Tuning a nanobody against a Bradyrhizobium PilZ domain protein

The target is a PilZ domain-containing protein from Bradyrhizobium, and the sequence used may cover just one domain of it. The site is made mostly of beta strands and the loops adjoining them. The binder is a 125-residue nanobody. Every structure and binding effect described here is computed, not measured.

Target sequence: MNNRIGERHEVLQAGTISFRGSAFDCTIHNISIGGANLEVGNGLKIPDSFRLLIDPEFGNRHCHVVWRKERRIGVAFD

Starting nanobody: QVQLVESGGGSVQAGGSLRLSCAASGYTRNLRIMGWFRQAPGKEREGVAALIVIVGVTYYADSVKGRFTVSLDNAKNTVYLQMNSLKPEDTALYYCAANLGIRGRLLDPSLYKYWGQGTQVTVSA

Folding the sequences together gives this model.
Amino acid sequence: MNNRIGERHEVLQAGTISFRGSAFDCTIHNISIGGANLEVGNGLKIPDSFRLLIDPEFGNRHCHVVWRKERRIGVAFD
Amino acid sequence: QVQLVESGGGSVQAGGSLRLSCAASGYTRNLRIMGWFRQAPGKEREGVAALIVIVGVTYYADSVKGRFTVSLDNAKNTVYLQMNSLKPEDTALYYCAANLGIRGRLLDPSLYKYWGQGTQVTVSA
Repeated sequence: MNNRIGERHEVLQAGTISFRGSAFDCTIHNISIGGANLEVGNGLKIPDSFRLLIDPEFGNRHCHVVWRKERRIGVAFD
Repeated sequence: QVQLVESGGGSVQAGGSLRLSCAASGYTRNLRIMGWFRQAPGKEREGVAALIVIVGVTYYADSVKGRFTVSLDNAKNTVYLQMNSLKPEDTALYYCAANLGIRGRLLDPSLYKYWGQGTQVTVSA
């Protein structure tokens, strides 16, 4: 992948948002060491804090929402 | 186009253990979640355990936490439910279920499109 510190990588990868016994598929549009841009299904109530479940290589990250726009959610990793 | 076949049910005395297996076949590479459910006579089907396939994250009903463990053998496309310290209240028909997506409560039967035929577990006092 790219060597720039803090650089977001365009990935279009499947992910899962998980909170309190519920989970929702999402698309990860880009991801960096500090955060990610997620797309979720229409009408979903995604809380301000959750775990983002990715593949075993990247792992699972607790995160919080920084912005929301339509079906996109920008998150920062905690 | 996913088929699920449970096995491993049987009769045991309270305090005993059983391991259920659920073999998945067909269009399995896109499965996102697998779960175990149970239904006792005269009761609604209830969620027991779920496993999110990609990352191996698990979730359990409070009534089985610490006693039951769900696991996946990817090489065999098989999900297991290890049931320890069984109680008469665990007596039920146990179903394996699966879905190609995740959108909701992990122990909600409506999340799951594919279902097995069930395997009976009977726990005597």

Residues are numbered sequentially along each chain, not by an antibody scheme. At the start, the nanobody's CDR3 runs along the target's Gly21 to Asp25, making backbone hydrogen bonds from Ile102, Gly104 and Leu106. In CDR1, Arg32 forms a salt bridge with the target's Asp25 and a hydrogen bond to its Thr16. CDR2 rests on the target's Leu53 to Asp55 and on its Gly21. Each mutant is built on the running best and compared with it, and all swaps are in the nanobody.

Arg103Glu, in CDR3, gives a predicted gain. The arginine lies against the target's Phe24 and Leu44 and hydrogen bonds to the backbone of its Asn42, whereas the glutamate keeps only the Phe24 contact. The contacts do not explain the improvement, though the reversed charge may play a part. This mutant becomes the running best.

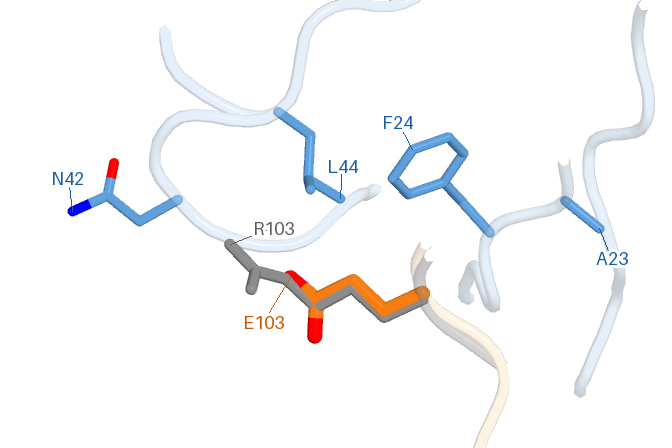
Arg103Glu beside the target's Ala23, Phe24, Asn42 and Leu44, with the old side chain in gray, the new one in orange and target residues in blue. Dashes in these pictures mark polar contacts in a single prediction; the text follows the consensus of the predictions, so the two can differ.

Val55Gln/Gly101Asn/Ile102Met ranks lower. In CDR2, glutamine still touches the target's Leu53 but trades packing on its Asp55 for a hydrogen bond to its Ile54 backbone. In CDR3, Asn101 only grazes the target's Asp25, as the glycine does. Met102 preserves the backbone bonds and the Ala23 contact, while its packing shifts from the target's Asp25 to Thr16. Replacing two rigid, beta-branched side chains with flexible ones may be costly, but no single swap can be blamed.

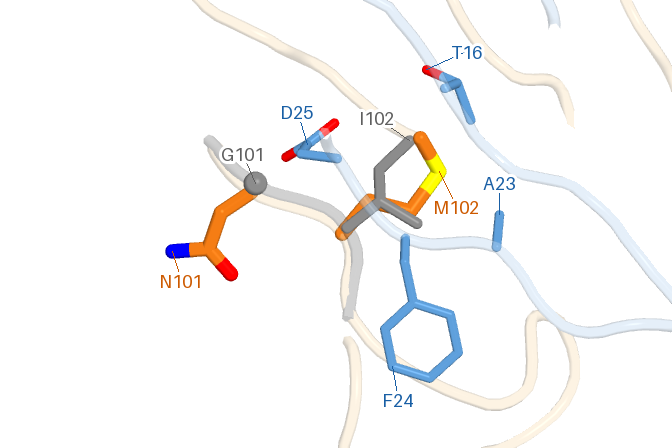
Ile102Met and Gly101Asn with the target's Thr16, Ala23, Phe24 and Asp25.

Val57Asn/Gly101Ser/Glu103Tyr underperforms in silico. Asn57 in CDR2 stays on the target's Leu53, and Ser101 hardly engages its Asp25. Tyr103 keeps the contact with the target's Phe24 and adds a backbone bond to its Ala23, while the nanobody's Tyr59 leaves the target's Gly21 and hydrogen bonds to Ser18. A polar amide is a poor partner for leucine, which could account for the loss, as could removing the glutamate.

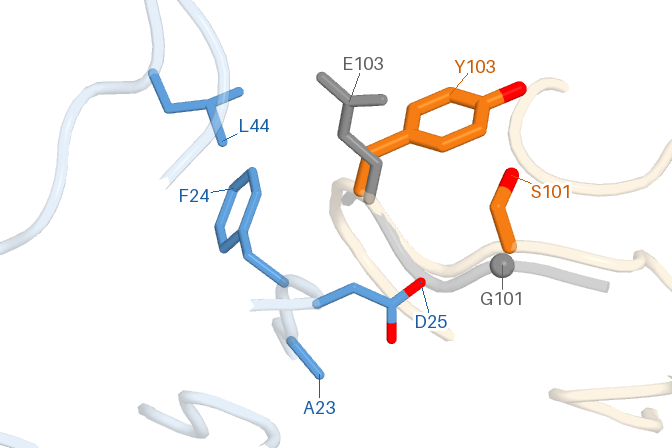
Glu103Tyr and Gly101Ser near the target's Ala23, Phe24, Asp25 and Leu44.

With Ile54Val/Ile102Arg/Arg105Lys comes a large predicted loss. The mutant cannot be placed reliably on the target, so its contacts are unknown. In the running best, the nanobody's Ile54 only brushes the target's Pro56, and Arg105 does the same at Gly21 and Ser22. Ile102, by contrast, is closely fitted to the target's Ala23 and Asp25. A long, charged arginine there is the likeliest culprit, although it is not tested alone.

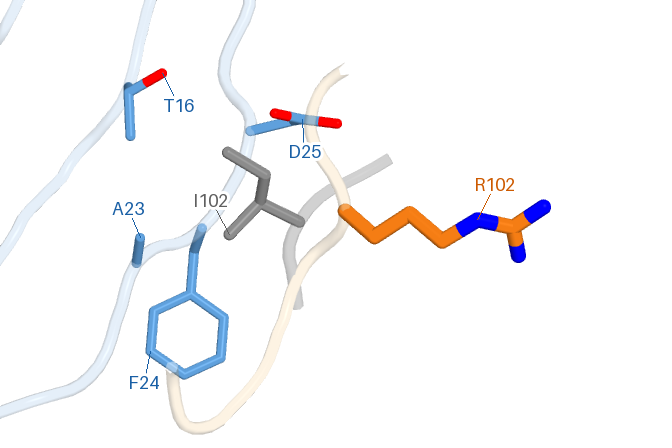
Ile102Arg with the target's Thr16, Ala23, Phe24 and Asp25.

Leu106Val ranks about level with the running best and is not kept. The shorter CDR3 side chain stops packing on the target's Gly21 and Ser22, but retains the Ala23 contact and the backbone bond to Gly21. The nanobody's Tyr59 also gains a hydrogen bond to the target's Ser18. Either these changes offset each other or the backbone matters more here than side-chain reach.

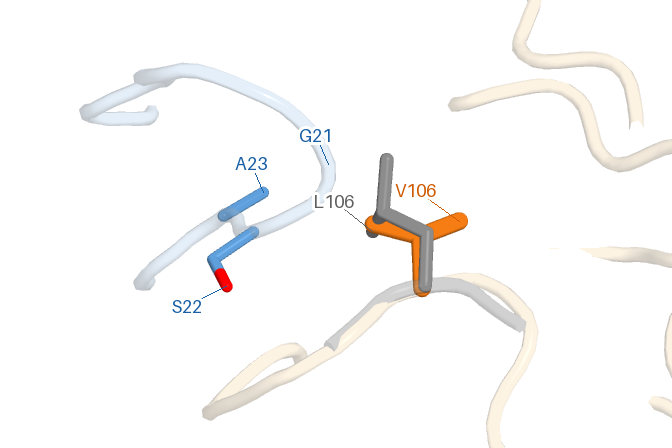
Leu106Val next to the target's Gly21, Ser22 and Ala23.

Arg32Gln/Val57Ile/Glu103Ile ranks far lower, and no dependable model of the complex emerges. The swaps alter the residues that meet the target's Leu53 and Phe24, and remove the arginine that holds its Thr16 and Asp25. Glutamine can hydrogen bond but has no charge to pair with aspartate, so the missing salt bridge is a plausible cause, though the other swaps may contribute.

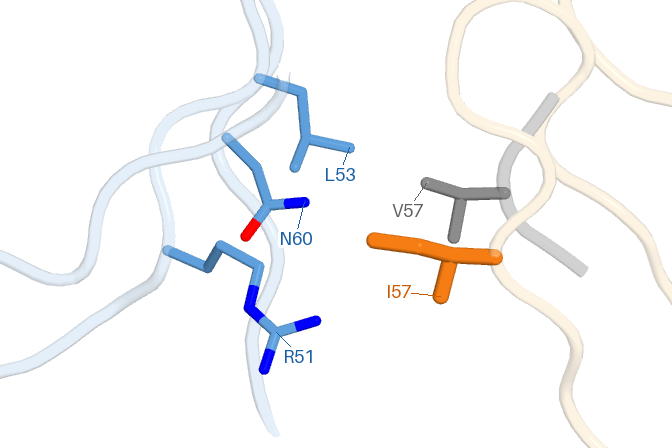
Val57Ile with the target's Arg51, Leu53 and Asn60.

On its own, Ile102Leu brings a predicted loss. Leucine maintains the backbone bonds to the target's Asp25 and the contact with its Ala23, but no longer packs against Asp25. The two side chains are isomers, so shape is probably what counts. Isoleucine branches next to the backbone, which suits an extended chain and puts bulk close to the partner strand. That also fits the lower ranks of the methionine and arginine mutants.

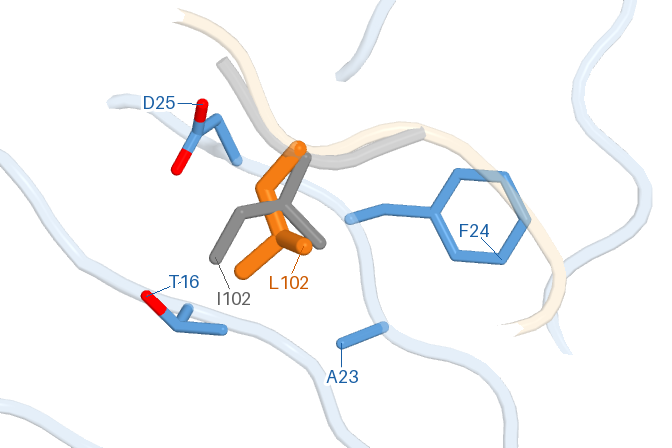
Ile102Leu alongside the target's Thr16, Ala23, Phe24 and Asp25.

Arg105Asn also underperforms in silico. Both side chains make only glancing contact with the target's Gly21 and Ser22, so the contacts offer no explanation. Arginine's length or charge may help, perhaps by supporting the shape of CDR3.

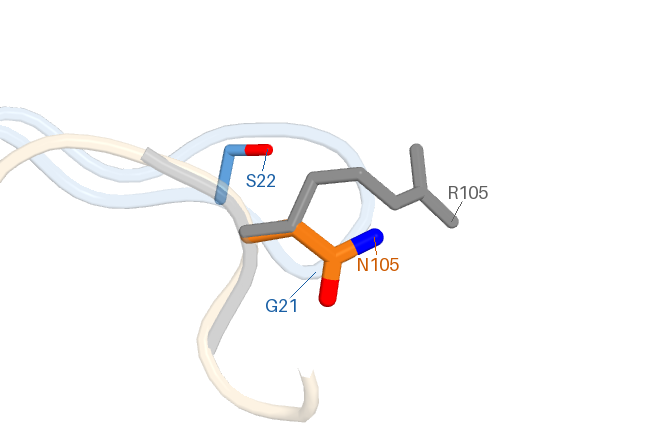
Arg105Asn near the target's Gly21 and Ser22.

Ile54Gly/Val55Pro/Tyr59Gly, all in CDR2, produces a large predicted loss. The nanobody's position 54 gives up its faint contact with the target's Pro56, and position 59 loses its packing on the target's Gly21. Pro55 still meets the target's Leu53 but not its Asp55. Two glycines strip away surface and add flexibility, while proline restricts the backbone, so the loop may lose both grip and shape.

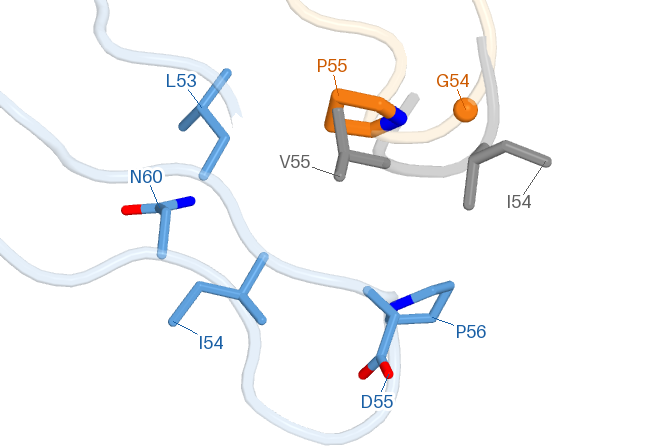
Val55Pro and Ile54Gly with the target's Leu53, Ile54, Asp55, Pro56 and Asn60.

Arg32Gln/Val55Ile/Gly104Asp falls far down the ranking, with no trustworthy binding arrangement. The salt bridge partner of the target's Asp25 is again removed, and a larger side chain replaces the valine on its Leu53 and Asp55. Gly104 bonds backbone to backbone with the target's Ala23, where an aspartate may not have room. Both mutants carrying Arg32Gln rank far lower, which points toward the arginine without isolating it.

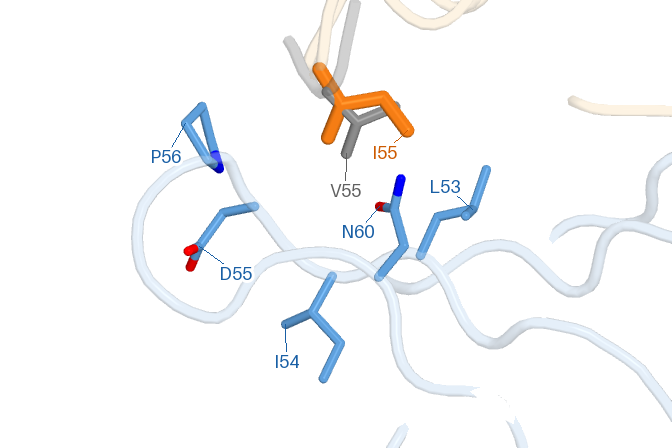
Val55Ile, laid onto the earlier design's pose, with the target's Leu53, Ile54, Asp55, Pro56 and Asn60.

For Gly101Ser/Glu103Gln/Leu106Val, the prediction is essentially unchanged, and the running best stays. Ser101 remains at the fringe of the target's Asp25, and Gln103 touches its Leu44 as well as Phe24. Val106 behaves as it does alone, again accompanied by the bond from the nanobody's Tyr59 to the target's Ser18. Glutamine is a neutral near-match for glutamate, so a negative charge at 103 does not appear essential.

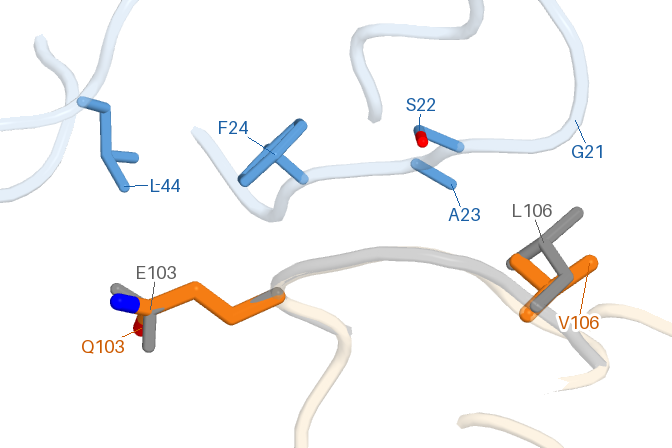
Leu106Val and Glu103Gln with the target's Gly21, Ser22, Ala23, Phe24 and Leu44.

Leu106Ile makes no appreciable difference in silico and is set aside. Isoleucine keeps the backbone bond to the target's Gly21 and packs on its Ser22 and Ala23, though no longer on Gly21 itself. The nanobody's Tyr59 again bonds to the target's Ser18. Unlike position 102, this position seems indifferent to where the side chain branches.

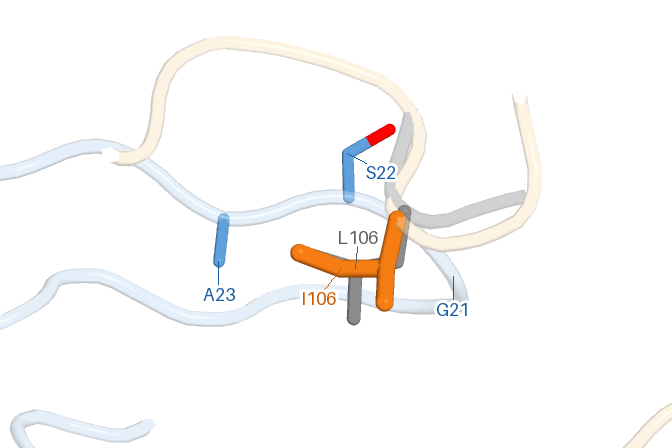
Leu106Ile beside the target's Gly21, Ser22 and Ala23.

Ile54Ser/Gly101Ala/Leu106Val ranks about the same and is not adopted. The nanobody's Ser54 and Ala101 skim the target's Pro56 and Asp25, respectively, just as their predecessors do. Val106 repeats its earlier contacts, and the nanobody's Tyr59 finds the target's Ser18. Positions 54 and 101 seem to accept these small side chains because little of the interface depends on them.

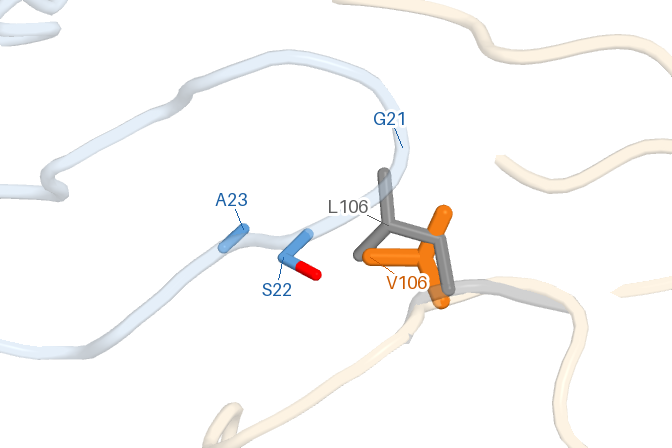
Leu106Val with the target's Gly21, Ser22 and Ala23.

Met34Phe/Val57Tyr/Leu106Val outperforms the running best in silico. Position 34 in CDR1 has no lasting target contact before or after. Where Val57 touches only the target's Leu53, tyrosine spans Arg51, Leu53 and Asn60, and its broad ring and polar tip suit such a mixed surface. Val106 keeps just its backbone bond to the target's Gly21. Elsewhere, the nanobody's Arg32 gains a bond to the target's Gly15 backbone, Ile52 packs on the target's Leu53, and Tyr59 bonds to its Ser18. Since Leu106Val is neutral alone, Tyr57 is a likely source of the gain, but Phe34 could help by reshaping the nanobody from within. All three swaps are carried forward.

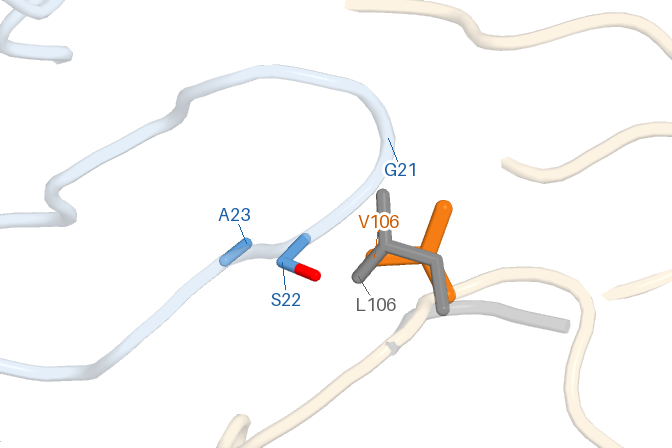
Leu106Val shown against the target's Gly21, Ser22 and Ala23.

Tyr59Arg causes a large predicted loss. Arginine still lies on the target's Gly21 but loses the hydrogen bond to its Ser18. Earlier designs manage without that bond, so the ring probably matters too, as a flat surface can sit snugly over a glycine. A positive charge near the target's Arg20 might add to the penalty.

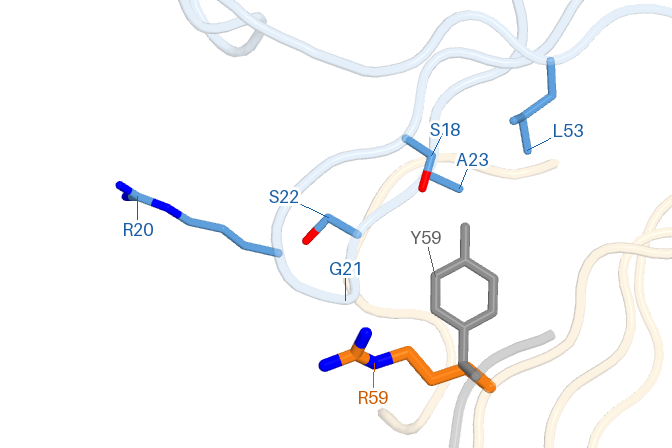
Tyr59Arg among the target's Ser18, Arg20, Gly21, Ser22, Ala23 and Leu53.

Ile52Met, in CDR2, ranks lower. Methionine keeps the contact with the target's Leu53 and also reaches its Thr16, so the loss is not evident from the contacts. The more flexible side chain may be costlier to hold in place than isoleucine.

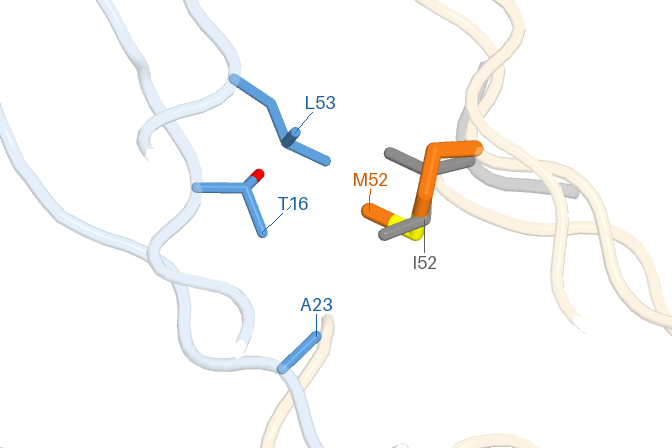
Ile52Met with the target's Thr16, Ala23 and Leu53.

The best design overall is therefore Met34Phe/Val57Tyr/Arg103Glu/Leu106Val. It ranks far higher than the starting nanobody, and its interface is modelled with confidence. In that model, the nanobody's Arg105 also hydrogen bonds to the target's Arg20 backbone, and Glu103 touches the target's Leu44 as well as Phe24.

Final nanobody: QVQLVESGGGSVQAGGSLRLSCAASGYTRNLRIFGWFRQAPGKEREGVAALIVIVGYTYYADSVKGRFTVSLDNAKNTVYLQMNSLKPEDTALYYCAANLGIEGRVLDPSLYKYWGQGTQVTVSA

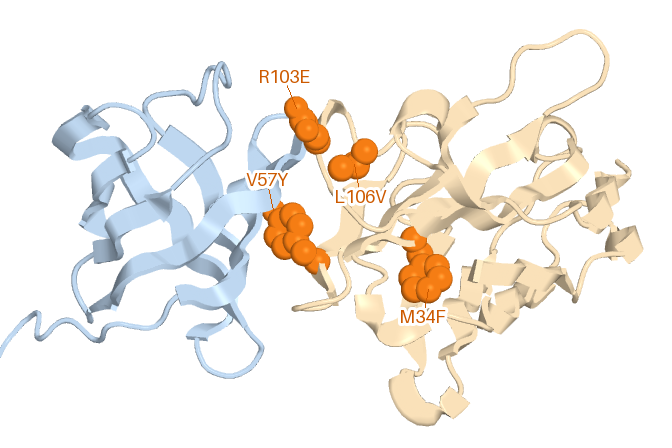
The whole final complex, with the target in pale blue, the nanobody in pale orange and side chains that differ from the start as orange spheres.

For this target, the predictions favor a CDR3 whose backbone pairs with the target's Gly21, Ala23 and Asp25. Along that loop they favor isoleucine at 102, glutamate or perhaps glutamine at 103, arginine at 105 and any of valine, leucine or isoleucine at 106. Gly104 and Arg32 look worth keeping, the latter to hold the target's Asp25, Thr16 and Gly15, though neither is tested alone. In CDR2, the favored arrangement surrounds the target's Leu53 with the nanobody's Ile52, Val55 and Tyr57, the last introduced together with Phe34, and sets Tyr59 over the target's Ser18 and Gly21. Nanobody positions 54 and 101 appear to tolerate small substitutes. The predictions argue against leucine at 102, asparagine at 105, methionine at 52 and especially arginine at 59, and, less certainly, against removing the charge at 32 or filling CDR2 with glycine and proline.